A leucine on a short loop sat in the middle of this binding site, where the target's helices met its strands and greasy side chains mixed with glutamates and arginines. The target was an FCD domain-containing protein from Micrococcaceae, and the design was a 76-residue minibinder that approached it with two helices and a trailing loop.

Target sequence: MLQISRGTLREALRQLEQEGLLSPGPRGRLSVRHLDAKEIRDIYSVRAALESLAARTLCELPDRQPVIGSLRAAIEAMAAAEKSSLEERIESDLEFHRTMCRLTGNETLLHSWESLEGSIRMSIMFAGRDKGVKNMSVDRHHDIVAAIETGDASLARKTIREHMDSAAETLIS

Starting binder: DEDKEEEIIKIVIGLIKAAAQIVRYKKELEELDEDDDEGKEAIVKAIIEPLKKTLFKLFYKLVELDPNFEIDLDED

Predicted starting complex, target first:
């Protein structure tokens, strides 16, 4: 039997809540978190803002090739995961976007993006296999990297916005 | 379905254990010297990150089996 103090159990359940996996319910219960259409649109709107800032920052680098190399490697991991479990596909998709934020060197941007990870994960997980697969298209991610490689911050921002709008619409439909 | 309930219980126990360990090692991070980058990196990369991977893997399984799972903080 598991022997854990009541305090340790509460801390563990709060950690699960902090990861975005559980949400509070009535009478002190925690339940598997579900997202409605408004929450998905709101989450992806914030994603668009954070990731547009990331893409713009990368566009402004004097030498973008190391960043482009890292992002292409993350897309290769996504492509390798296409025939894997939904978990592996979600986690490889998250890693692409996390890598883009990390490569800016802006730790506040990265932490802000990371605070949304649980929400992003749940949005894809509950959409079902077919919608989740469409949302994680390798081709769409190549478009993001190509836009960043041009150094055109306006194009990169537009590409990110379109990526997030399309993703949200797919998950909601 | 008794097999499904038994698997859910095992998953929940695993989730709680993984989460408790994450909390434990987060506290150890707080106790490290702010300048101890090597010690902090070791805990994050070698311990917390693998624990989070385990936690998410178990959670994916839980959602597959019981997407409406809930637990009461004030009881068991």

None of these binders was made or tested, so every structure and binding effect is a prediction. Each round made substitutions in the best binder so far, called the reference.

## Round 1: A19->G/F56->L/F59->A

With A19->G/F56->L/F59->A, predicted binding got far worse. Binder F59 had rested against target L21, V32, M122 and M125, whereas alanine reached only L21 and L22. Leucine at 56 kept target R121 but lost E19 and L21, and glycine at 19 merely grazed target A12. Lost packing probably explained the drop, though no single substitution could be blamed. The starting design remained the reference.

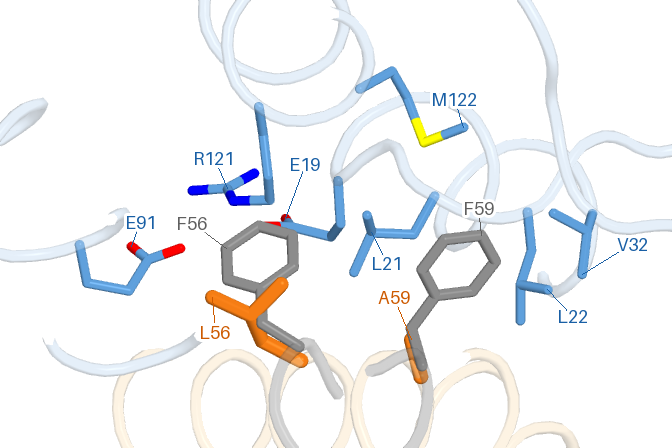
F59->A and F56->L, with old side chains in gray, new ones in orange and target residues, including L21, V32, R121 and M122, in blue. In every panel, a dashed line is a polar contact in that particular model; the text goes by what most predictions agree on, which may be fewer bonds.

## Round 2: I22->Y/Y60->L/I71->V

When I22->Y/Y60->L/I71->V was applied, modelled binding went down. Tyrosine at 22 gained a hydrogen bond to target E19, while binder K52 and F56 lost hold of that glutamate. Leucine at 60 gave up the hydrogen bond to target E91 and contact with I90 and R121. Valine at 71 kept isoleucine's partners. The losses apparently outweighed the gain, and the set was dropped.

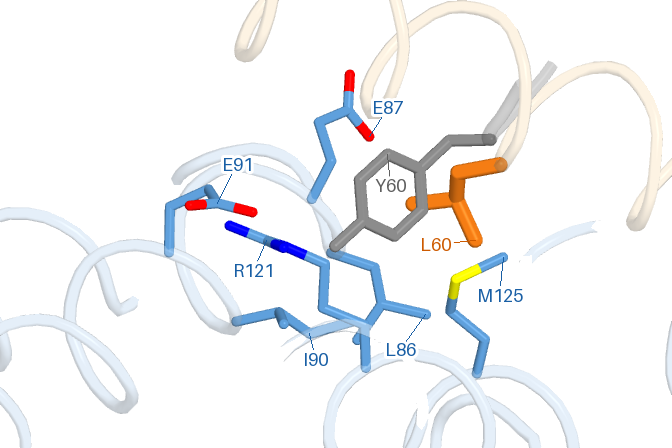
Y60->L beside target E87, I90, E91, R121 and M125.

## Round 3: L15->Y/K52->R/N68->T

The prediction for L15->Y/K52->R/N68->T was strongly affinity-reducing. In the reference, binder K52 formed a salt bridge with target E19, while L15 and N68 only brushed target L16 and H34. The variant could not be placed reliably on the target, so it was discarded with no new contacts to explain the result.

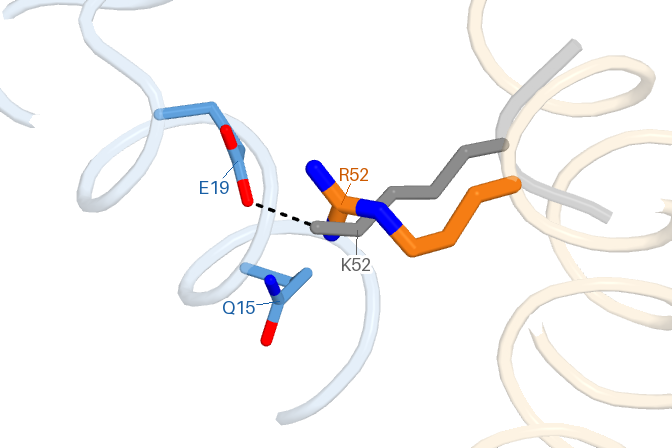
K52->R near target Q15 and E19.

## Round 4: K57->I

For K57->I, the computed call was that binding was down. The binder's lysine had lain against target E87, which isoleucine hardly reached. A long, positively charged side chain plausibly suited that acidic neighbour better than a short, branched one. Lysine stayed.

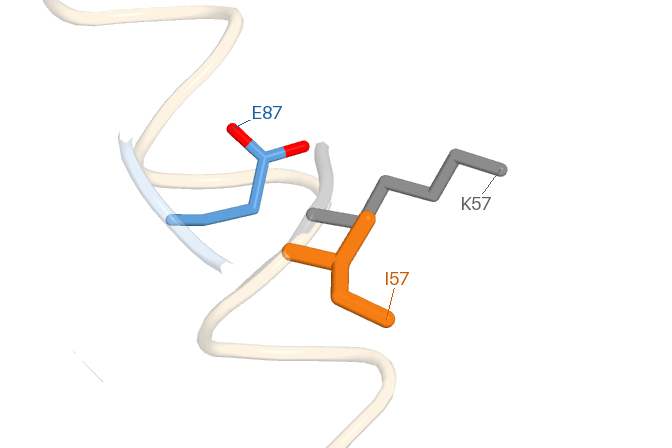
K57->I next to target E87.

## Round 5: F56->E/F59->L/V63->W

Following F56->E/F59->L/V63->W, the complex was predicted to be far less stable. The original residues had together covered a largely hydrophobic surface that included target L21, M122, M125 and F126. Adding a charge and redistributing bulk may have spoiled that fit, but there was no trustworthy model of the complex to check. The reference stood.

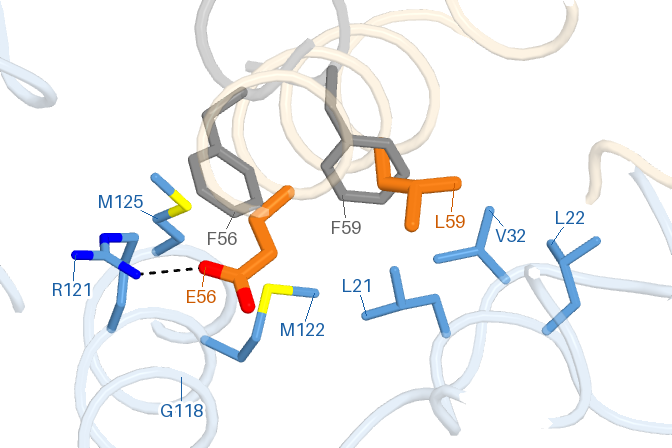
F56->E and F59->L among target L21, V32, R121, M122 and M125.

## Round 6: D35->E

Predicted binding strength for the D35->E variant seemed about level with the reference. Neither acid made lasting contact with the target, so the extra carbon presumably had little to affect. It was not carried forward.

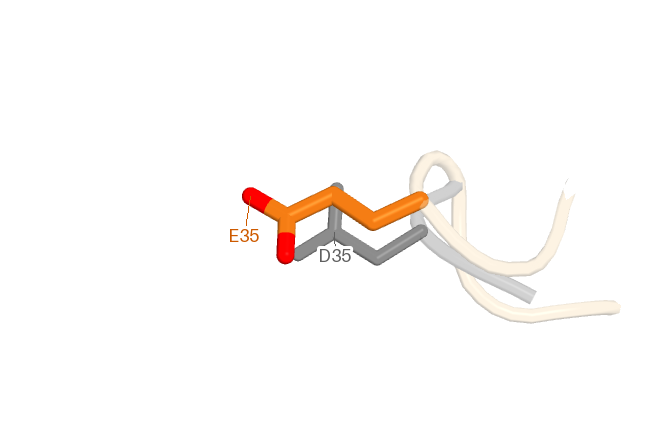
D35->E, with no target residue close enough to draw.

## Round 7: V23->N

When it came to V23->N, computed binding got worse. Valine on the binder's first helix had nestled against target E11 and Q15, while asparagine only skimmed E11. Even polar residues have carbon stems, and these two probably favored a nonpolar partner. Valine was retained.

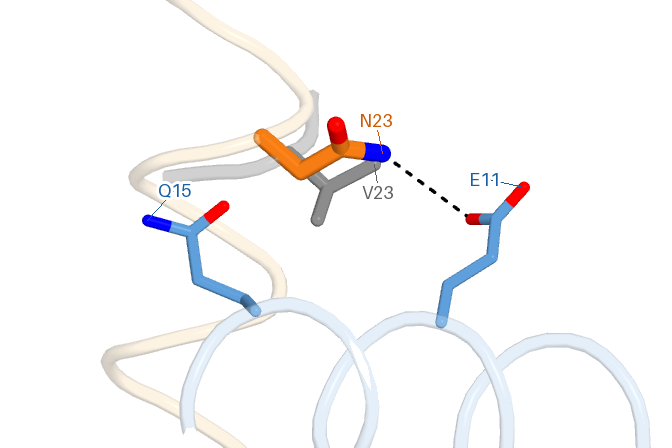
V23->N facing target E11 and Q15.

## Round 8: I16->Y/A19->G/F59->P

Once I16->Y/A19->G/F59->P was applied, expected binding fell sharply. Binder I16 had touched target L2 and L9, and A19 had fitted against target A12, Q15 and L16. Glycine and proline both tend to destabilize helices, and proline also removed the ring at 59. These were only possible causes, because the variant's placement was uncertain. It was set aside.

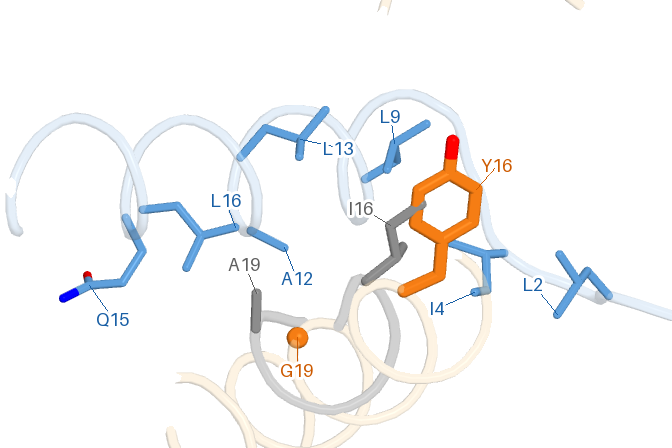
I16->Y and A19->G by target L2, L9, A12, Q15 and L16.

## Round 9: F59->W

F59->W was modelled as roughly affinity-neutral. Tryptophan kept target L21, M122 and M125, traded V32 for R121, and added a hydrogen bond to the L21 backbone. The pocket seemed to accept a larger aromatic ring without rewarding it, and the reference kept phenylalanine.

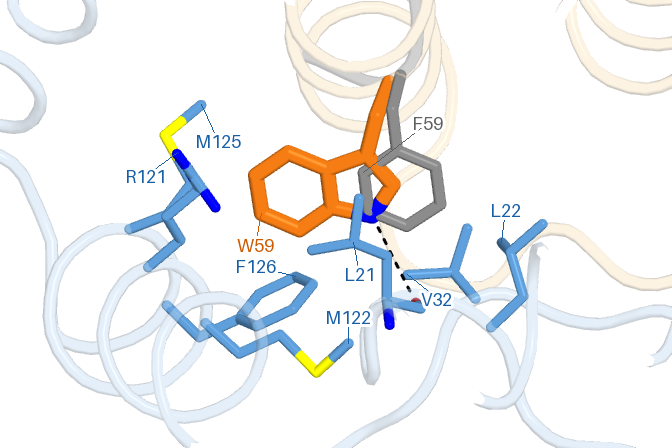
F59->W amid target L21, V32, R121, M122 and M125.

## Round 10: V44->A

The call for V44->A was that predicted binding stayed about flat. This position on the binder's second helix had no persistent target partner with either side chain, which fitted the result. The reference was unchanged.

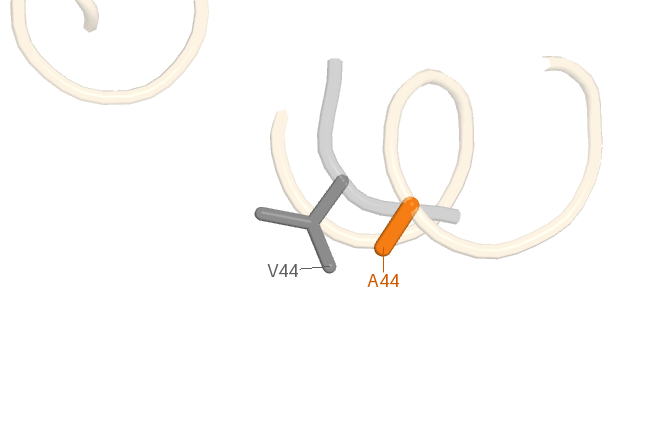
V44->A, with no target residue near enough to appear.

## Round 11: F69->W

Following F69->W, the modelled complex was more stable. Phenylalanine in the binder's loop had leaned on target V32 and shared a backbone hydrogen bond with it. Tryptophan preserved both interactions and also reached target L22, while neighbouring binder N68 gained a hydrogen bond to target H34. The broader ring probably helped by covering two hydrophobic strand residues at once. This design became the reference.

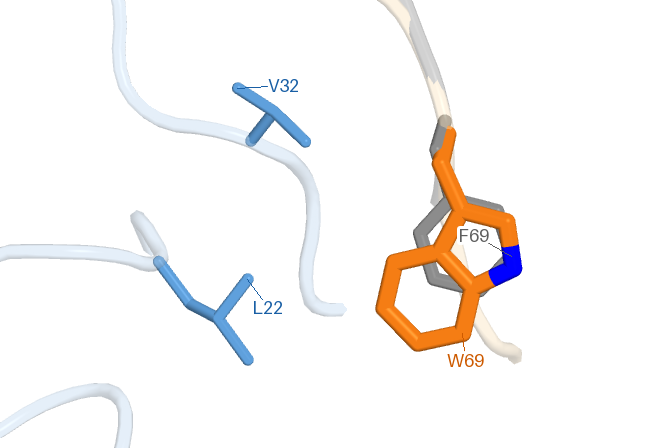
F69->W alongside target L22 and V32.

## Round 12: A20->L/K52->R/E70->S

Computed binding strength for A20->L/K52->R/E70->S was higher than for the reference. Leucine at 20 settled onto target T8 and A12, which alanine had scarcely reached. Arginine at 52 kept the salt bridge to target E19 and added one to E117. Serine at 70 replaced a salt bridge to target R29 with a hydrogen bond and stayed against S31.

All three were carried forward, though none could be credited alone. K52->R had also appeared in round 3, a reminder that a poor result for a group need not rule out each member.

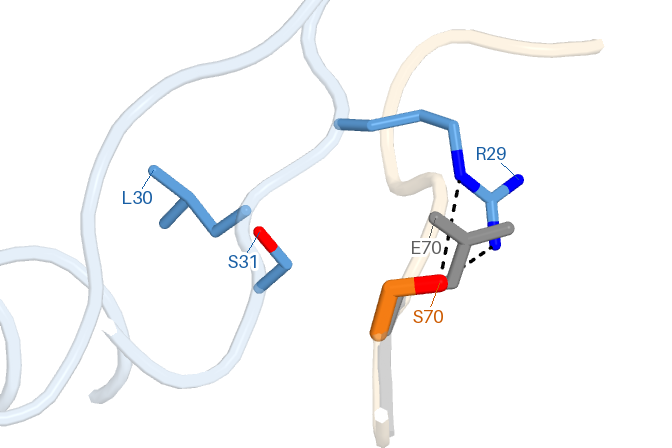
E70->S beside target R29, L30 and S31.

## Round 13: F59->M

With F59->M, predicted binding got worse. Methionine still met target L21 and V32 but lost M122 and M125, which both phenylalanine and tryptophan had reached. Being hydrophobic was apparently not enough, since spanning this pocket seemed to take a broad ring. The reference held.

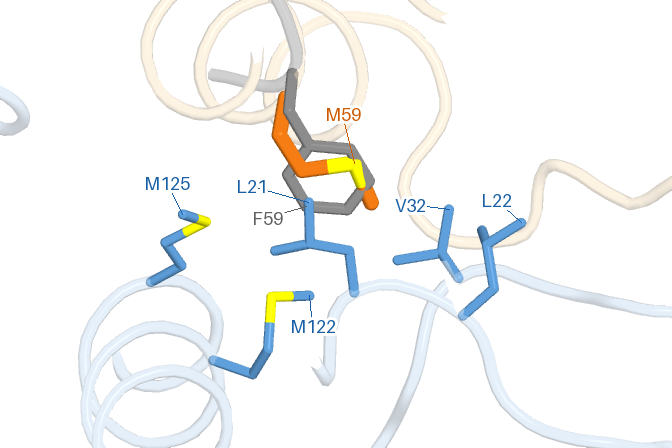
F59->M among target L21, V32, M122 and M125.

## Round 14: Y60->V/I71->R/D74->N

Applying Y60->V/I71->R/D74->N sent modelled binding far down. Valine at 60 lost target I90, R121 and the E91 hydrogen bond. Arginine at 71 kept the backbone pairing with target L30 but no longer covered L13. Asparagine at 74 exchanged a salt bridge with target R10 for a hydrogen bond to the R27 backbone. Any of these could have contributed, and none was kept.

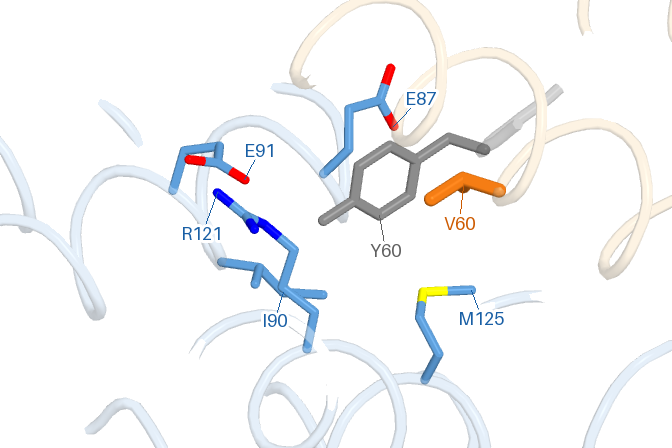
Y60->V near target E87, I90, E91, R121 and M125.

## Round 15: F59->A

On its own, F59->A was predicted to be affinity-reducing. Alanine held on to target L21 but left V32, M122 and M125 without that partner. This isolated one substitution from round 1, although in a newer background, and again suggested that the pocket needed filling. Phenylalanine stayed.

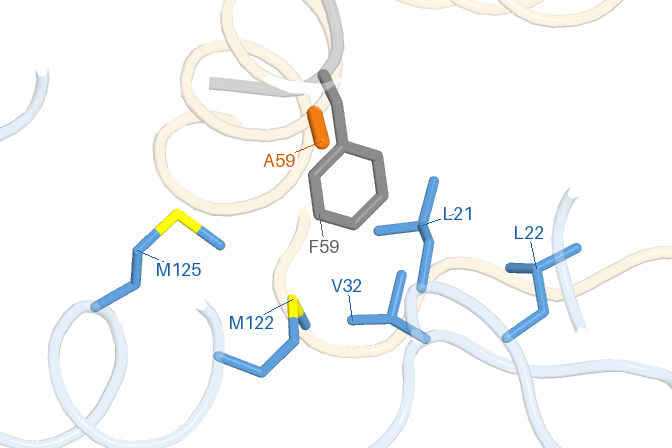
F59->A with target L21, V32, M122 and M125.

## Round 16: W69->Y

For W69->Y, the computed call was weaker binding. Tyrosine maintained the backbone hydrogen bond with target V32 but lost side-chain contact with both L22 and V32. Its smaller ring and polar tip probably suited this greasy patch less well. Tryptophan was retained.

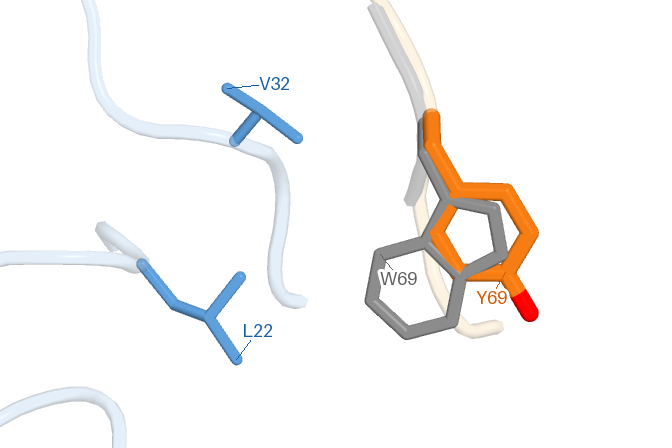
W69->Y next to target L22 and V32.

## What this target wants

The best design came from round 12. It carried A20->L/K52->R/F69->W/E70->S and was predicted to bind far better than the start, with a confidently modelled interface.

Final binder: DEDKEEEIIKIVIGLIKAALQIVRYKKELEELDEDDDEGKEAIVKAIIEPLRKTLFKLFYKLVELDPNWSIDLDED

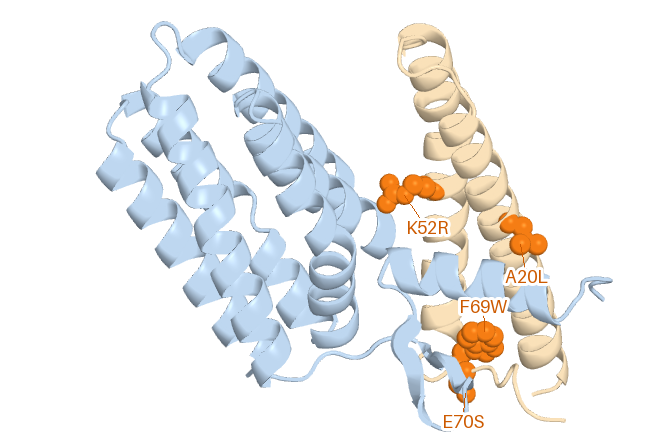
The final complex, with the target in pale blue, the binder in pale orange and the side chains changed from the start as orange spheres.

On the binder's second helix, the predictions favored phenylalanine or tryptophan at 59, spanning target L21, M122 and M125, and lysine at 57 beside target E87. The best design also had F56 against target L21 and R121, Y60 hydrogen-bonded to target E91, and R52 between target E19 and E117, although these positions were only changed in groups.

On the first helix, they favored nonpolar side chains, most clearly valine at 23, with less direct support for I16, A19 and L20. In the loop, they favored tryptophan at 69 over target L22 and V32, accompanied by backbone pairing through binder positions 69 and 71 and acidic residues near target R10 and R29.

The choices to avoid, by these predictions, were a small or flexible replacement for the ring at 59, isoleucine at 57, asparagine at 23 and tyrosine at 69, along with combinations that removed the rings at 56 or 60 or put glycine or proline into the contact helices.